Notebook on a 69-residue minibinder against a putative bacterial collagen-binding protein

The binder covers a mixed surface on its target, where greasy and aromatic side chains on neighbouring strands sit beside a helical stretch and several loops. The target is a putative collagen-binding domain-containing protein from Bacteria, and the sequence used may be only one domain of it. Structures and binding outcomes alike are computed here; nothing has been measured.

Target sequence: MRNNLGYTVSYANKMDLAKMTPKGGLSSTGYCLAQTPSVGAEYLVYAPNGGSFTVNLSATTRVLNVEWFDPSSGSTTSGGSVSGGSTQTFTPPFSGDAVLYLVDAAGHN
Starting binder sequence: MKRVKDLSEEEKQLLIFALAVYGGGYEDDIEEMAKILREVLRANGLEEVADSSSDKELVKEARELFKNQ

Backbone model:
């Protein structure tokens, strides 16, 4: 069971890391992978110290779904959604390091 | 030849994310962790790094990179 925690992070397995590129300057954490077409944008952000951080979402004006991944537990939590178009502040709903996944699901359907 | 330490800072982020997402689930499974790291590297055109070392060496190098962040 624990050896397969990677498969419980289904969005991480579906994001096709080959198409995302390092864009650390988009995040106050310095750790960001993204692909930012006007439709179908994706962002993956790593916060090694946890806590609140910013992400520059100006490359898209669309609504992005928010998912949190807690590396310590392997748990995911929905964060609802946010609109792009500006720099936004995100606060992980748990302590410790955190992964944020933002996706414009419309471009992926 | 080309190893994890030789990656650019942008390229190193790929491994940091792989460990952030998968590392806790495969803490005791060196072979599976190495498979994941190689898949990420190959998908990004970094096959030379993916194929340059053993499972143990690759995972050790990636974990050291992650630990120093």
């Amino acid at each position: 069971m624990r050896n397969n925690l990677g498969y419980t992070v289904s969005y991480a397995n579906k994001m096709d890391l080959a198409k995302m590129t390092p864009k650390g300057g988009l995040s106050s954490t310095g750790y960001c992978l993204a692909q930012t077409p006007s439709v179908g944008a994706e962002y993956l952000v790593y916060a090694p110290n946890g806590g609140s951080f910013t992400v520059n979402l100006s490359a898209t004006t669309r609504v992005l779904n928010v998912e949190w991944f807690d590396p310590s537990s392997g748990s995911t939590t929905s964060g609802g959604s946010v609109s792009g178009g500006s720099t936004q502040t995100f606060t992980p709903p748990f302590s410790g390091d955190a992964v944020l996944y933002l996706v414009d699901a419309a471009g992926h359907n | 030849m080309k190893r994890v330490k030789d990656l650019s800072e942008e390229e190193k982020q790929l491994l940091i994310f792989a460990l952030a997402v998968y590392g806790g689930g495969y803490e005791d499974d060196i072979e599976e962790m190495a498979k994941i790291l190689r898949e990420v590297l190959r998908a990004n055109g970094l096959e030379e790094v993916a194929d340059s070392s053993s499972d143990k060496e690759l995972v050790k190098e990636a974990r050291e990179l992650f630990k120093n962040q």

On the target, the strands contribute Tyr31, Cys32, Leu33, Leu44, Val45 and Tyr46, the helices contribute residues such as Ala12, Leu17 and Ala18, and a loop contributes Pro22. The starting binder meets the strands mainly with its first helix. Binder Phe17 reaches all six of those strand residues, Ile16 covers Tyr31 and Tyr46, and Leu14 covers Leu33. Binder Gln13 hydrogen-bonds to the backbone of target Gly30, and Glu10 rests on target Pro22. From the second helix, binder Ala43 sits against target Ala18. Near the far end, binder Phe66 lies on target Tyr46 and Gln69 hydrogen-bonds to target Tyr31. This design is the first running best.

The first mutant is Phe17Ser, in the middle of the first binder helix. It is predicted to bind worse than the running best, which stays unchanged. Phe17 covers target Tyr31, Cys32, Leu33, Leu44, Val45 and Tyr46, whereas the model cannot settle on a binding mode with serine. A likely reason is that a small polar side chain cannot replace a large greasy one on this hydrophobic patch.

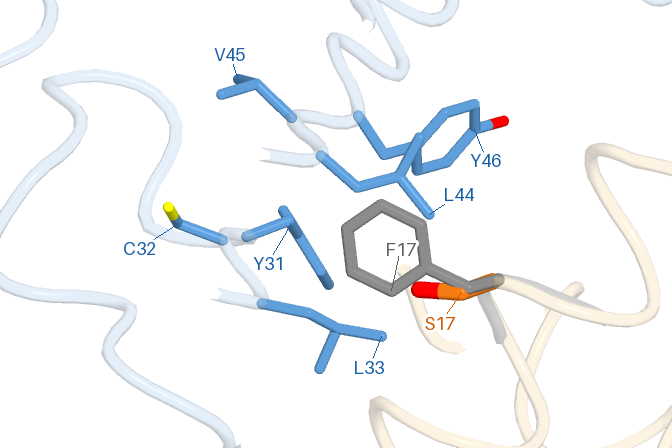
Close-up of Phe17Ser laid onto the earlier design's pose, with the old side chain gray, the new one orange and target residues including Tyr31, Leu33, Leu44 and Tyr46 blue. Dashes in these pictures mark polar contacts in a single prediction; some don't hold up in repeat predictions, and the text doesn't count them.

Next comes Tyr26Met, in a binder loop. The modelled interaction is about as strong as before, so the swap is not carried forward. Tyr26 has no lasting contact with the target, and Met26 only grazes target Arg2. Binder Gln69 loses its packing against target Tyr31, but the prediction hardly moves.

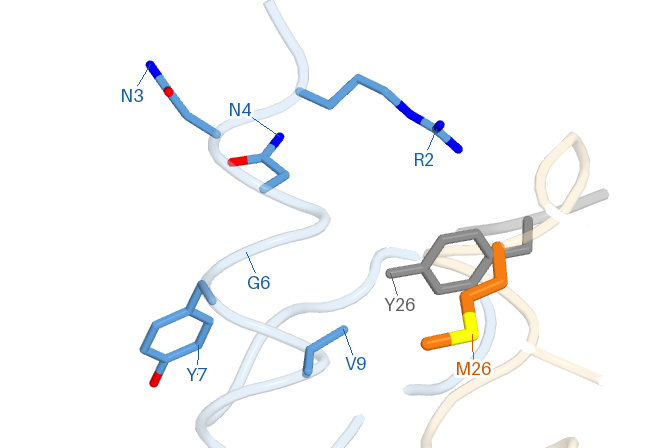
Close-up of Tyr26Met near target Arg2, Asn3, Asn4, Gly6, Tyr7 and Val9.

A four-swap mutant follows: Glu10Met + Phe17Leu + Val21Trp + Asn44Val. It comes out behind the running best in the prediction, and all four swaps are dropped. In the running best, binder Glu10 rests on target Pro22, Phe17 covers the strands, Val21 touches target Val99, and Asn44 lightly meets target Leu17, Ala18 and Met20. None of these contacts can be read with confidence in the mutant. The swaps arrive together, so the loss cannot be assigned to any one of them.

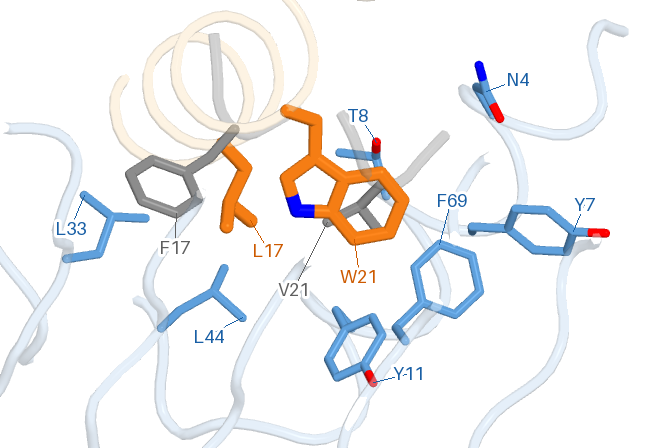
Close-up of Phe17Leu and Val21Trp from this mutant, near target residues including Tyr11, Leu33, Leu44 and Phe69.

Tyr22Phe, near the end of the first binder helix, is predicted to bind worse, and the running best stands. Tyr22 makes light contact with target Ala12 and Asn13, and no dependable placement emerges for Phe22. The swap removes only a hydroxyl group, so the loss of polar character may matter here.

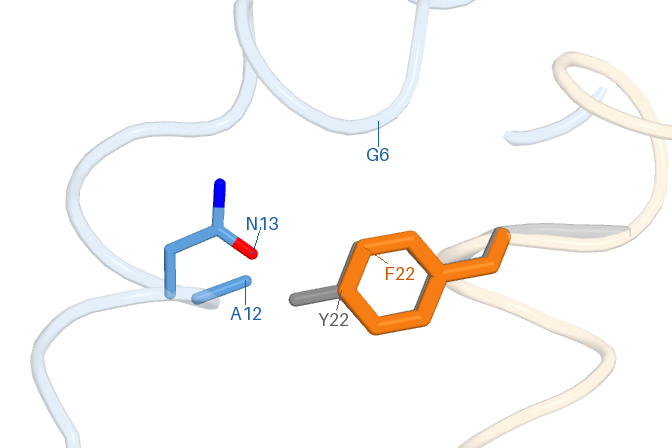
Close-up of Tyr22Phe laid onto the earlier design's pose, near target Gly6, Ala12 and Asn13.

With Glu10Arg, at the start of the binder's contact helix, the modelled interaction gets weaker, and the swap is set aside. Glu10 rests on target Pro22; the arginine version has no trustworthy pose. Arginine is longer and reverses the charge, and either change could disturb this edge of the interface.

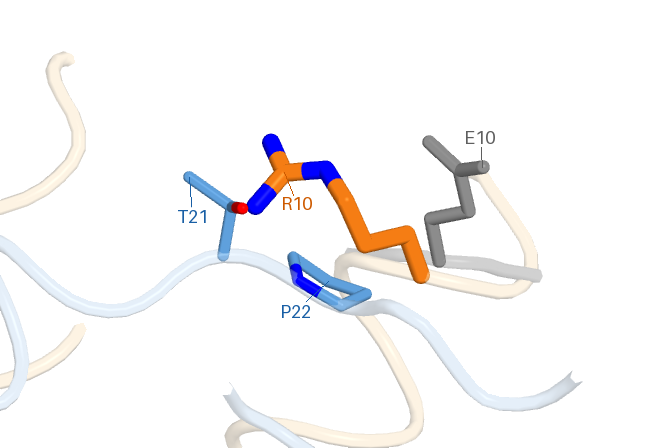
Close-up of Glu10Arg laid onto the earlier design's pose, near target Thr21 and Pro22.

Tyr26Asn returns to the binder loop. This mutant falls behind the running best in the prediction and is not kept. Tyr26 has no steady target contact to lose, and the pose with Asn26 is uncertain. Methionine at this position leaves the prediction level, so the site may tolerate a large, mostly nonpolar side chain better than a small polar one.

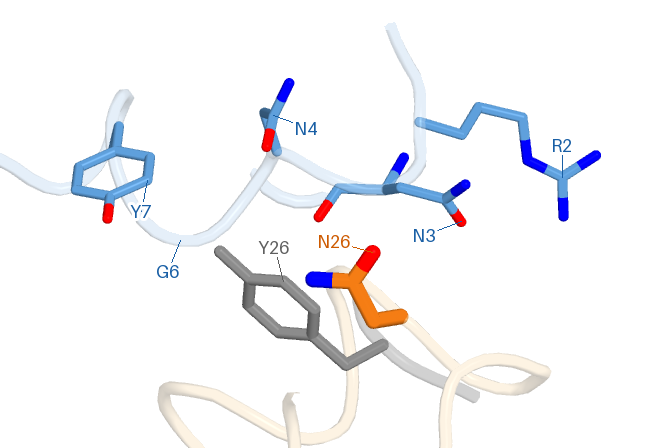
Close-up of Tyr26Asn laid onto the earlier design's pose, near target Arg2, Asn3, Asn4, Gly6 and Tyr7.

Phe17Leu is now tried alone. It is predicted to bind better than the starting design and becomes the running best. Binder Leu17 keeps target Tyr31, Leu33, Leu44 and Tyr46 while giving up Cys32 and Val45. Elsewhere, binder Val40 gains packing on target Leu17, and the hydrogen bond from binder Gln13 moves from the backbone of target Gly30 to that of Gly24. Leucine stays greasy but is less bulky, which may let the surroundings settle more closely.

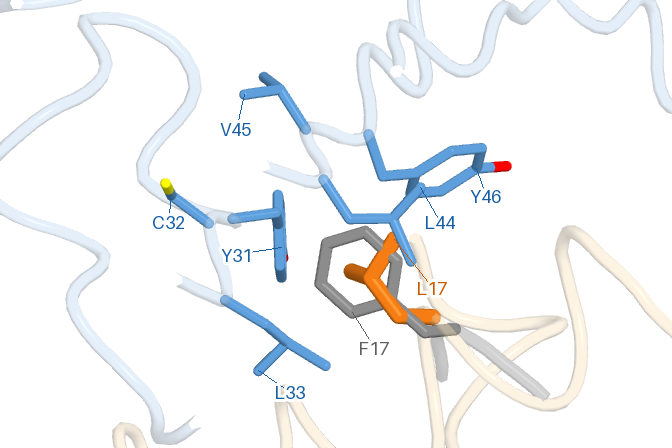
Close-up of Phe17Leu against target Tyr31, Cys32, Leu33, Leu44, Val45 and Tyr46.

Glu27Val, in the loop between the first two binder helices, is predicted to bind far worse, so binder Leu17 is carried on without it. Glu27 has no lasting target contact, and Val27 gives no reliable pose. The contacts do not explain so large a drop.

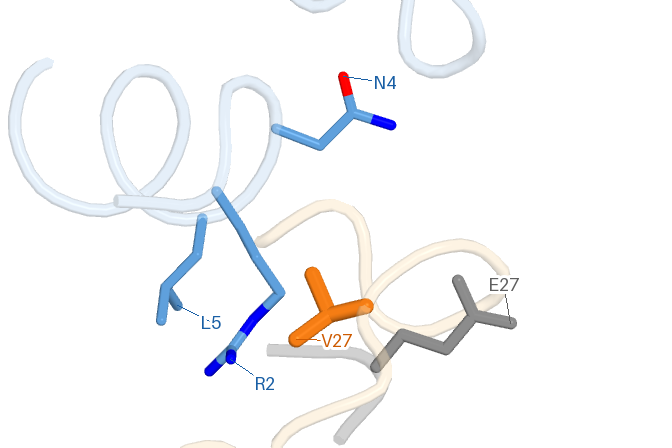
Close-up of Glu27Val near target Arg2, Asn4 and Leu5.

Leu14Phe, on the first binder helix, leaves the modelled interaction much weaker, and the running best is unchanged. Leu14 packs against target Pro22 and Leu33, but the model finds no convincing home for Phe14. Both side chains are hydrophobic, so the larger size of phenylalanine is the likelier problem.

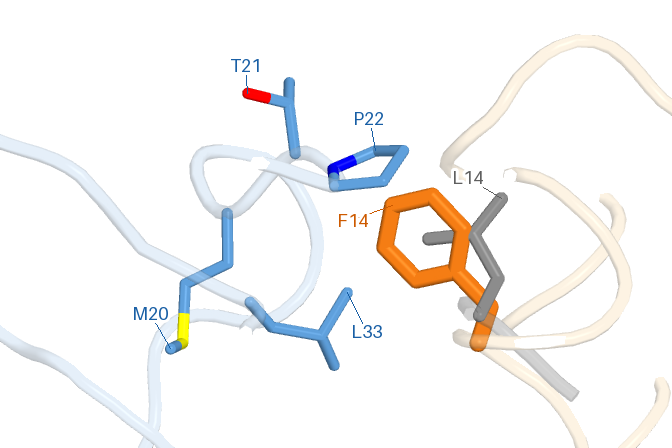
Close-up of Leu14Phe near target Met20, Thr21, Pro22 and Leu33.

Lys35Arg, on the second binder helix, comes out behind in the prediction and is dropped. Lys35 sits near target Lys14, an unfavourable pairing of like charges. Arg35 has no steady contact there, but it keeps the positive charge, and binder Gln69 loses its packing on target Tyr31. These changes do not clearly account for the result.

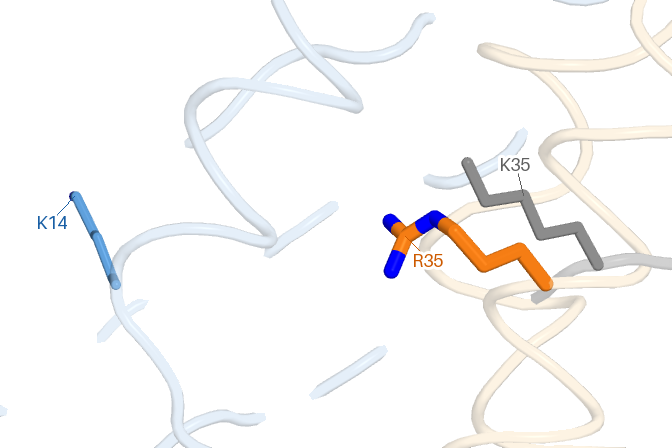
Close-up of Lys35Arg near target Lys14.

Ala43Ile, also on the second binder helix, is predicted to bind far worse, and alanine stays. Ala43 lies against target Ala18, and the model reaches no firm pose with isoleucine. The much bulkier side chain probably needs more room than this close contact offers.

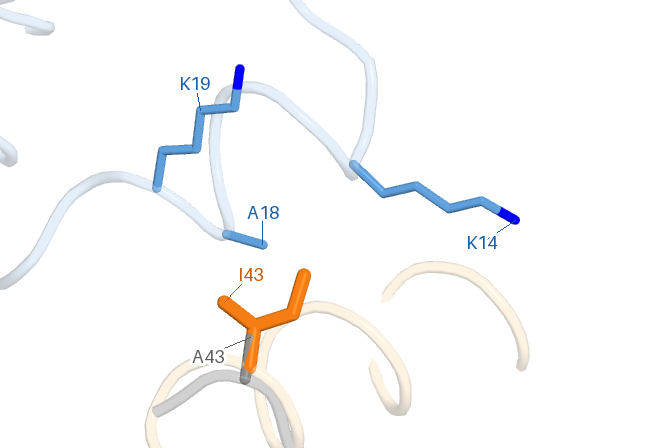
Close-up of Ala43Ile laid onto the earlier design's pose, near target Lys14, Ala18 and Lys19.

With Ile36Val, on the same binder helix, the modelled interaction again becomes far weaker, and the swap is not kept. Ile36 only brushes target Lys14, and Val36 has no assured placement. Valine is slightly smaller, but so slight a contact does not explain so large an effect.

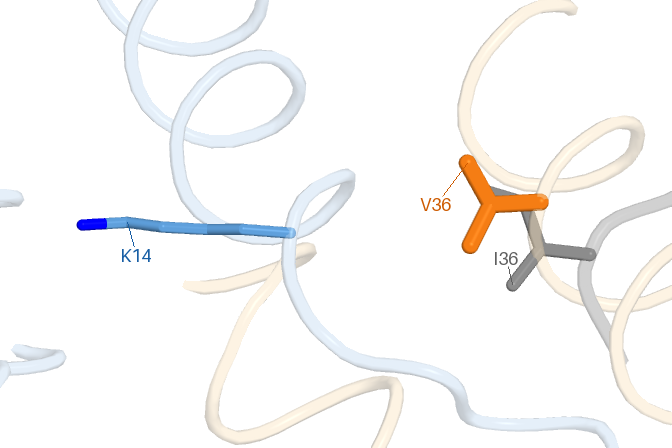
Close-up of Ile36Val near target Lys14.

Gln13Met, on the first binder helix, lags far behind the running best in the prediction, and glutamine remains. Gln13 packs on target Pro22 and Tyr31 and hydrogen-bonds to the backbone of target Gly24 and Cys32. Methionine cannot make those side-chain hydrogen bonds, which plausibly explains why its pose is no longer clear.

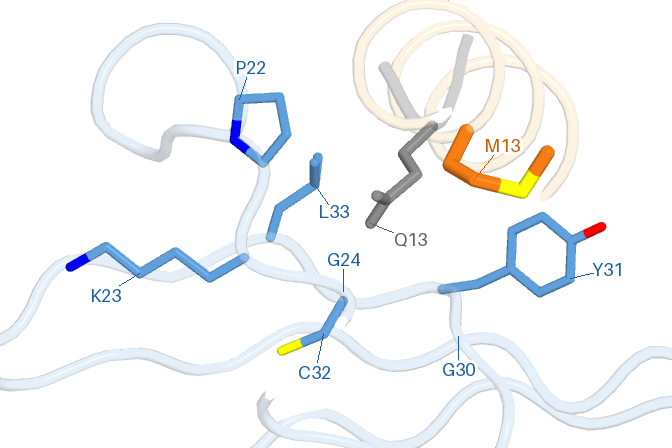
Close-up of Gln13Met laid onto the earlier design's pose, near target residues including Pro22, Gly24, Tyr31 and Cys32.

Another group of four comes together: Ala18Leu + Tyr22Trp + Gly25Ser + Glu39Gln. The mutant is predicted to bind worse, and none of its swaps is carried forward. The binder shifts on the target. Trp22 packs on target Thr8, Ala12, Met15 and Leu17, and Ser25 gains a hydrogen bond to Thr8. In exchange, Tyr22's hydrogen bonds to the backbone of target Ala12, Asn13 and Lys14 disappear, as do the salt bridge from binder Glu39 to target Lys14 and both backbone-directed hydrogen bonds from Gln13. The lost polar contacts may outweigh the new packing, though no single swap can be blamed.

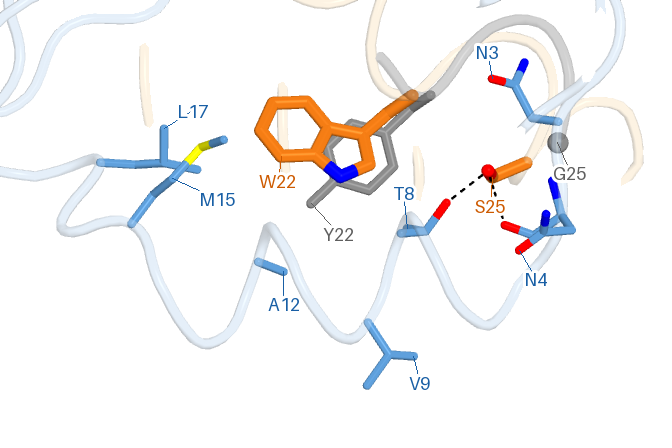
Close-up of Tyr22Trp and Gly25Ser from this mutant, near target residues including Thr8, Ala12, Met15 and Leu17.

Ala43Gly takes the same second-helix position in the opposite direction. It comes out ahead in the prediction and becomes the running best, now carrying Leu17 and Gly43. Contact with target Ala18 thins to a light touch, while binder Leu17 gains packing on target Val45. Removing even a small side chain may ease a tight spot, in keeping with the poor showing of isoleucine.

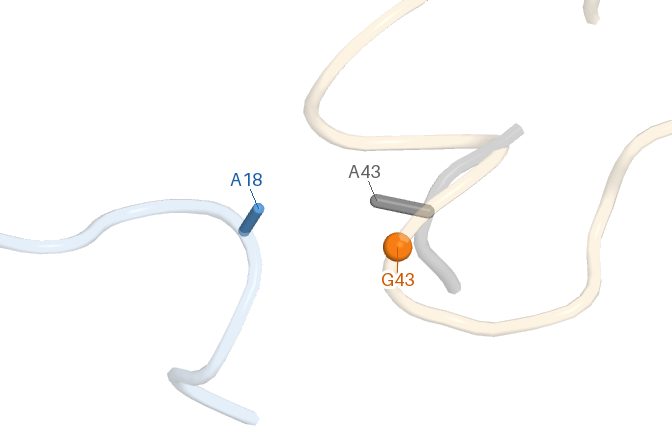
Close-up of Ala43Gly near target Ala18.

Glu27Val is tried again on this newer background. Once more it is predicted to bind far worse, and Glu27 stays. This time Val27 does pack on target Leu5, the pose shifts, and binder Gln13 gains a hydrogen bond to the backbone of target Gly30. The added contacts do not explain the loss.

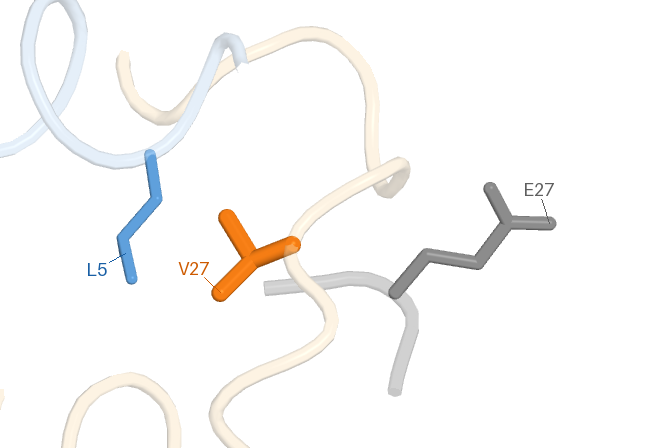
Close-up of Glu27Val near target Leu5.

Glu32Asp, on the second binder helix, makes the modelled interaction far weaker and is discarded. Glu32 has no steady target contact, and the aspartate version lacks a dependable pose. The charge is kept and the side chain is only shorter, so the contacts offer no explanation.

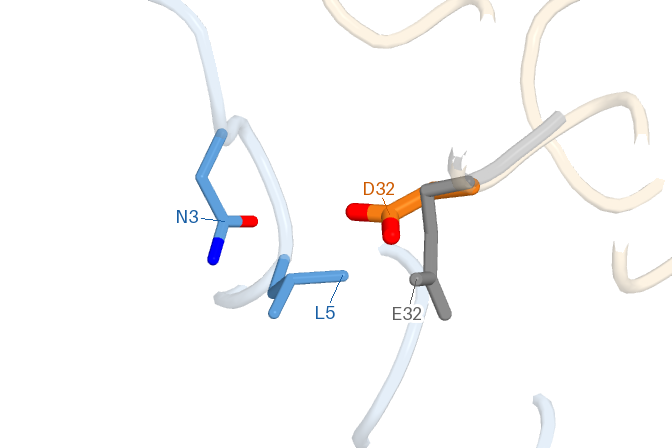
Close-up of Glu32Asp laid onto the earlier design's pose, near target Asn3 and Leu5.

Asn44Tyr, next to the glycine at position 43, is predicted to bind far worse than the running best, which stands. Asn44 hydrogen-bonds to the backbone of target Met20 and packs on Thr21. No credible arrangement appears for tyrosine, whose much larger ring may not fit where asparagine does.

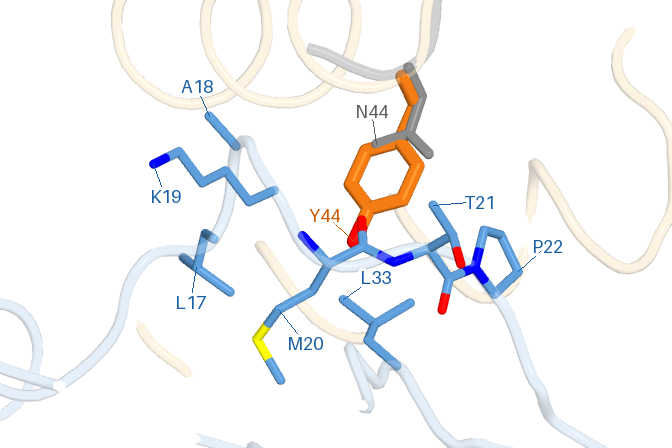
Close-up of Asn44Tyr laid onto the earlier design's pose, near target residues including Ala18, Met20, Thr21 and Pro22.

Four swaps are then made at once: Glu10Asp + Glu27Val + Glu39Lys + Phe66Lys. This mutant is predicted to bind far better and becomes the running best. The pose shifts. Lys66 keeps packing on target Tyr46 and adds a hydrogen bond to it, while Lys39 packs on target Leu17 and Ala18, where Glu39 made only slight contact. Asp10 and Val27 lightly touch target Pro22 and Leu5. Binder Val21 gains packing on target Ala12 and a backbone-to-backbone hydrogen bond with it, and Ile36 also packs there. Some contacts go: binder Leu17 leaves target Val45, and Tyr22 leaves target Leu17. The new polar and packing contacts plausibly help, but the gain belongs to the group.

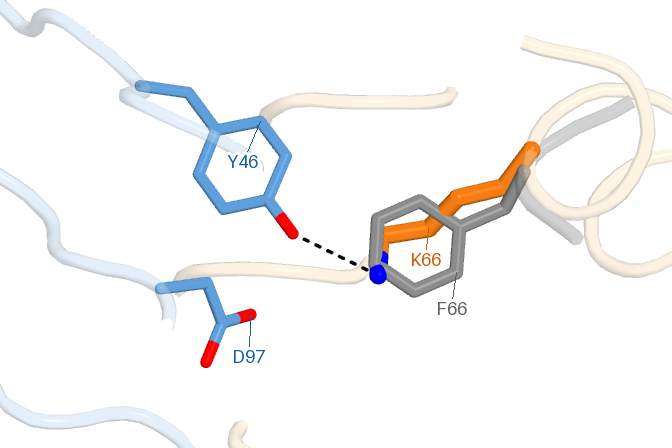
Close-up of Phe66Lys from this mutant, near target Tyr46 and Asp97.

The overall best is this last mutant, which carries Glu10Asp, Phe17Leu, Glu27Val, Glu39Lys, Ala43Gly and Phe66Lys relative to the start. It is predicted to bind far better than the starting design, and its modelled interface is confident.

Final binder sequence: MKRVKDLSEDEKQLLILALAVYGGGYVDDIEEMAKILRKVLRGNGLEEVADSSSDKELVKEARELKKNQ

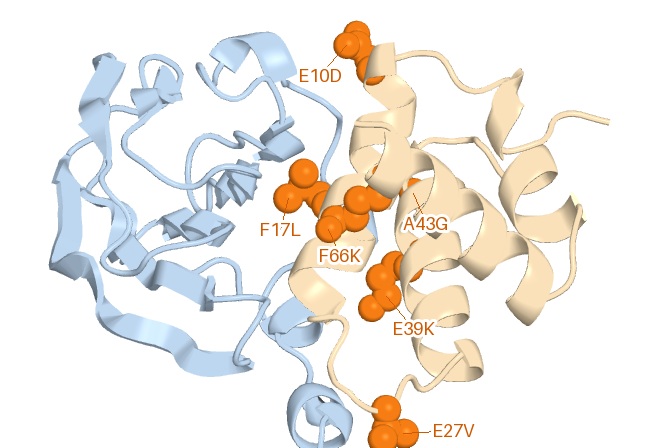
The whole final complex, with the target pale blue, the binder pale orange and the side chains that differ from the start shown as orange spheres.

For this target, the predictions favor a first binder helix that is greasy but not oversized. Position 17 wants leucine: phenylalanine is workable but predicted weaker, and serine is worse still. Position 14 favors leucine over phenylalanine. Isoleucine 16, Ala20 and Val21 also line this face, though the first two are never varied and Val21 is changed only within a group.

Polar side chains matter between the greasy ones. Gln13 reaches the target backbone, and methionine there is strongly disfavored. Asn44 does similar work, and tyrosine is a poor substitute. Tyr22 is favored over phenylalanine. Gln69, never varied, keeps its hydrogen bond to target Tyr31 in the final design.

Position 43 calls for the smallest side chain, with glycine ahead of alanine and isoleucine far behind. Ile36 is best left alone, as are Glu32 and Lys35, although contacts do not explain those sensitivities. Position 26 accepts methionine without gain but not asparagine.

Lysine at positions 39 and 66 looks promising beside target Leu17, Ala18 and Tyr46, but it is tested only in company, as is aspartate at position 10; arginine at 10 is disfavored. Valine at position 27 deserves the most caution: it is strongly unfavorable alone on two backgrounds, yet present in the best design, so its value appears to depend on its partners.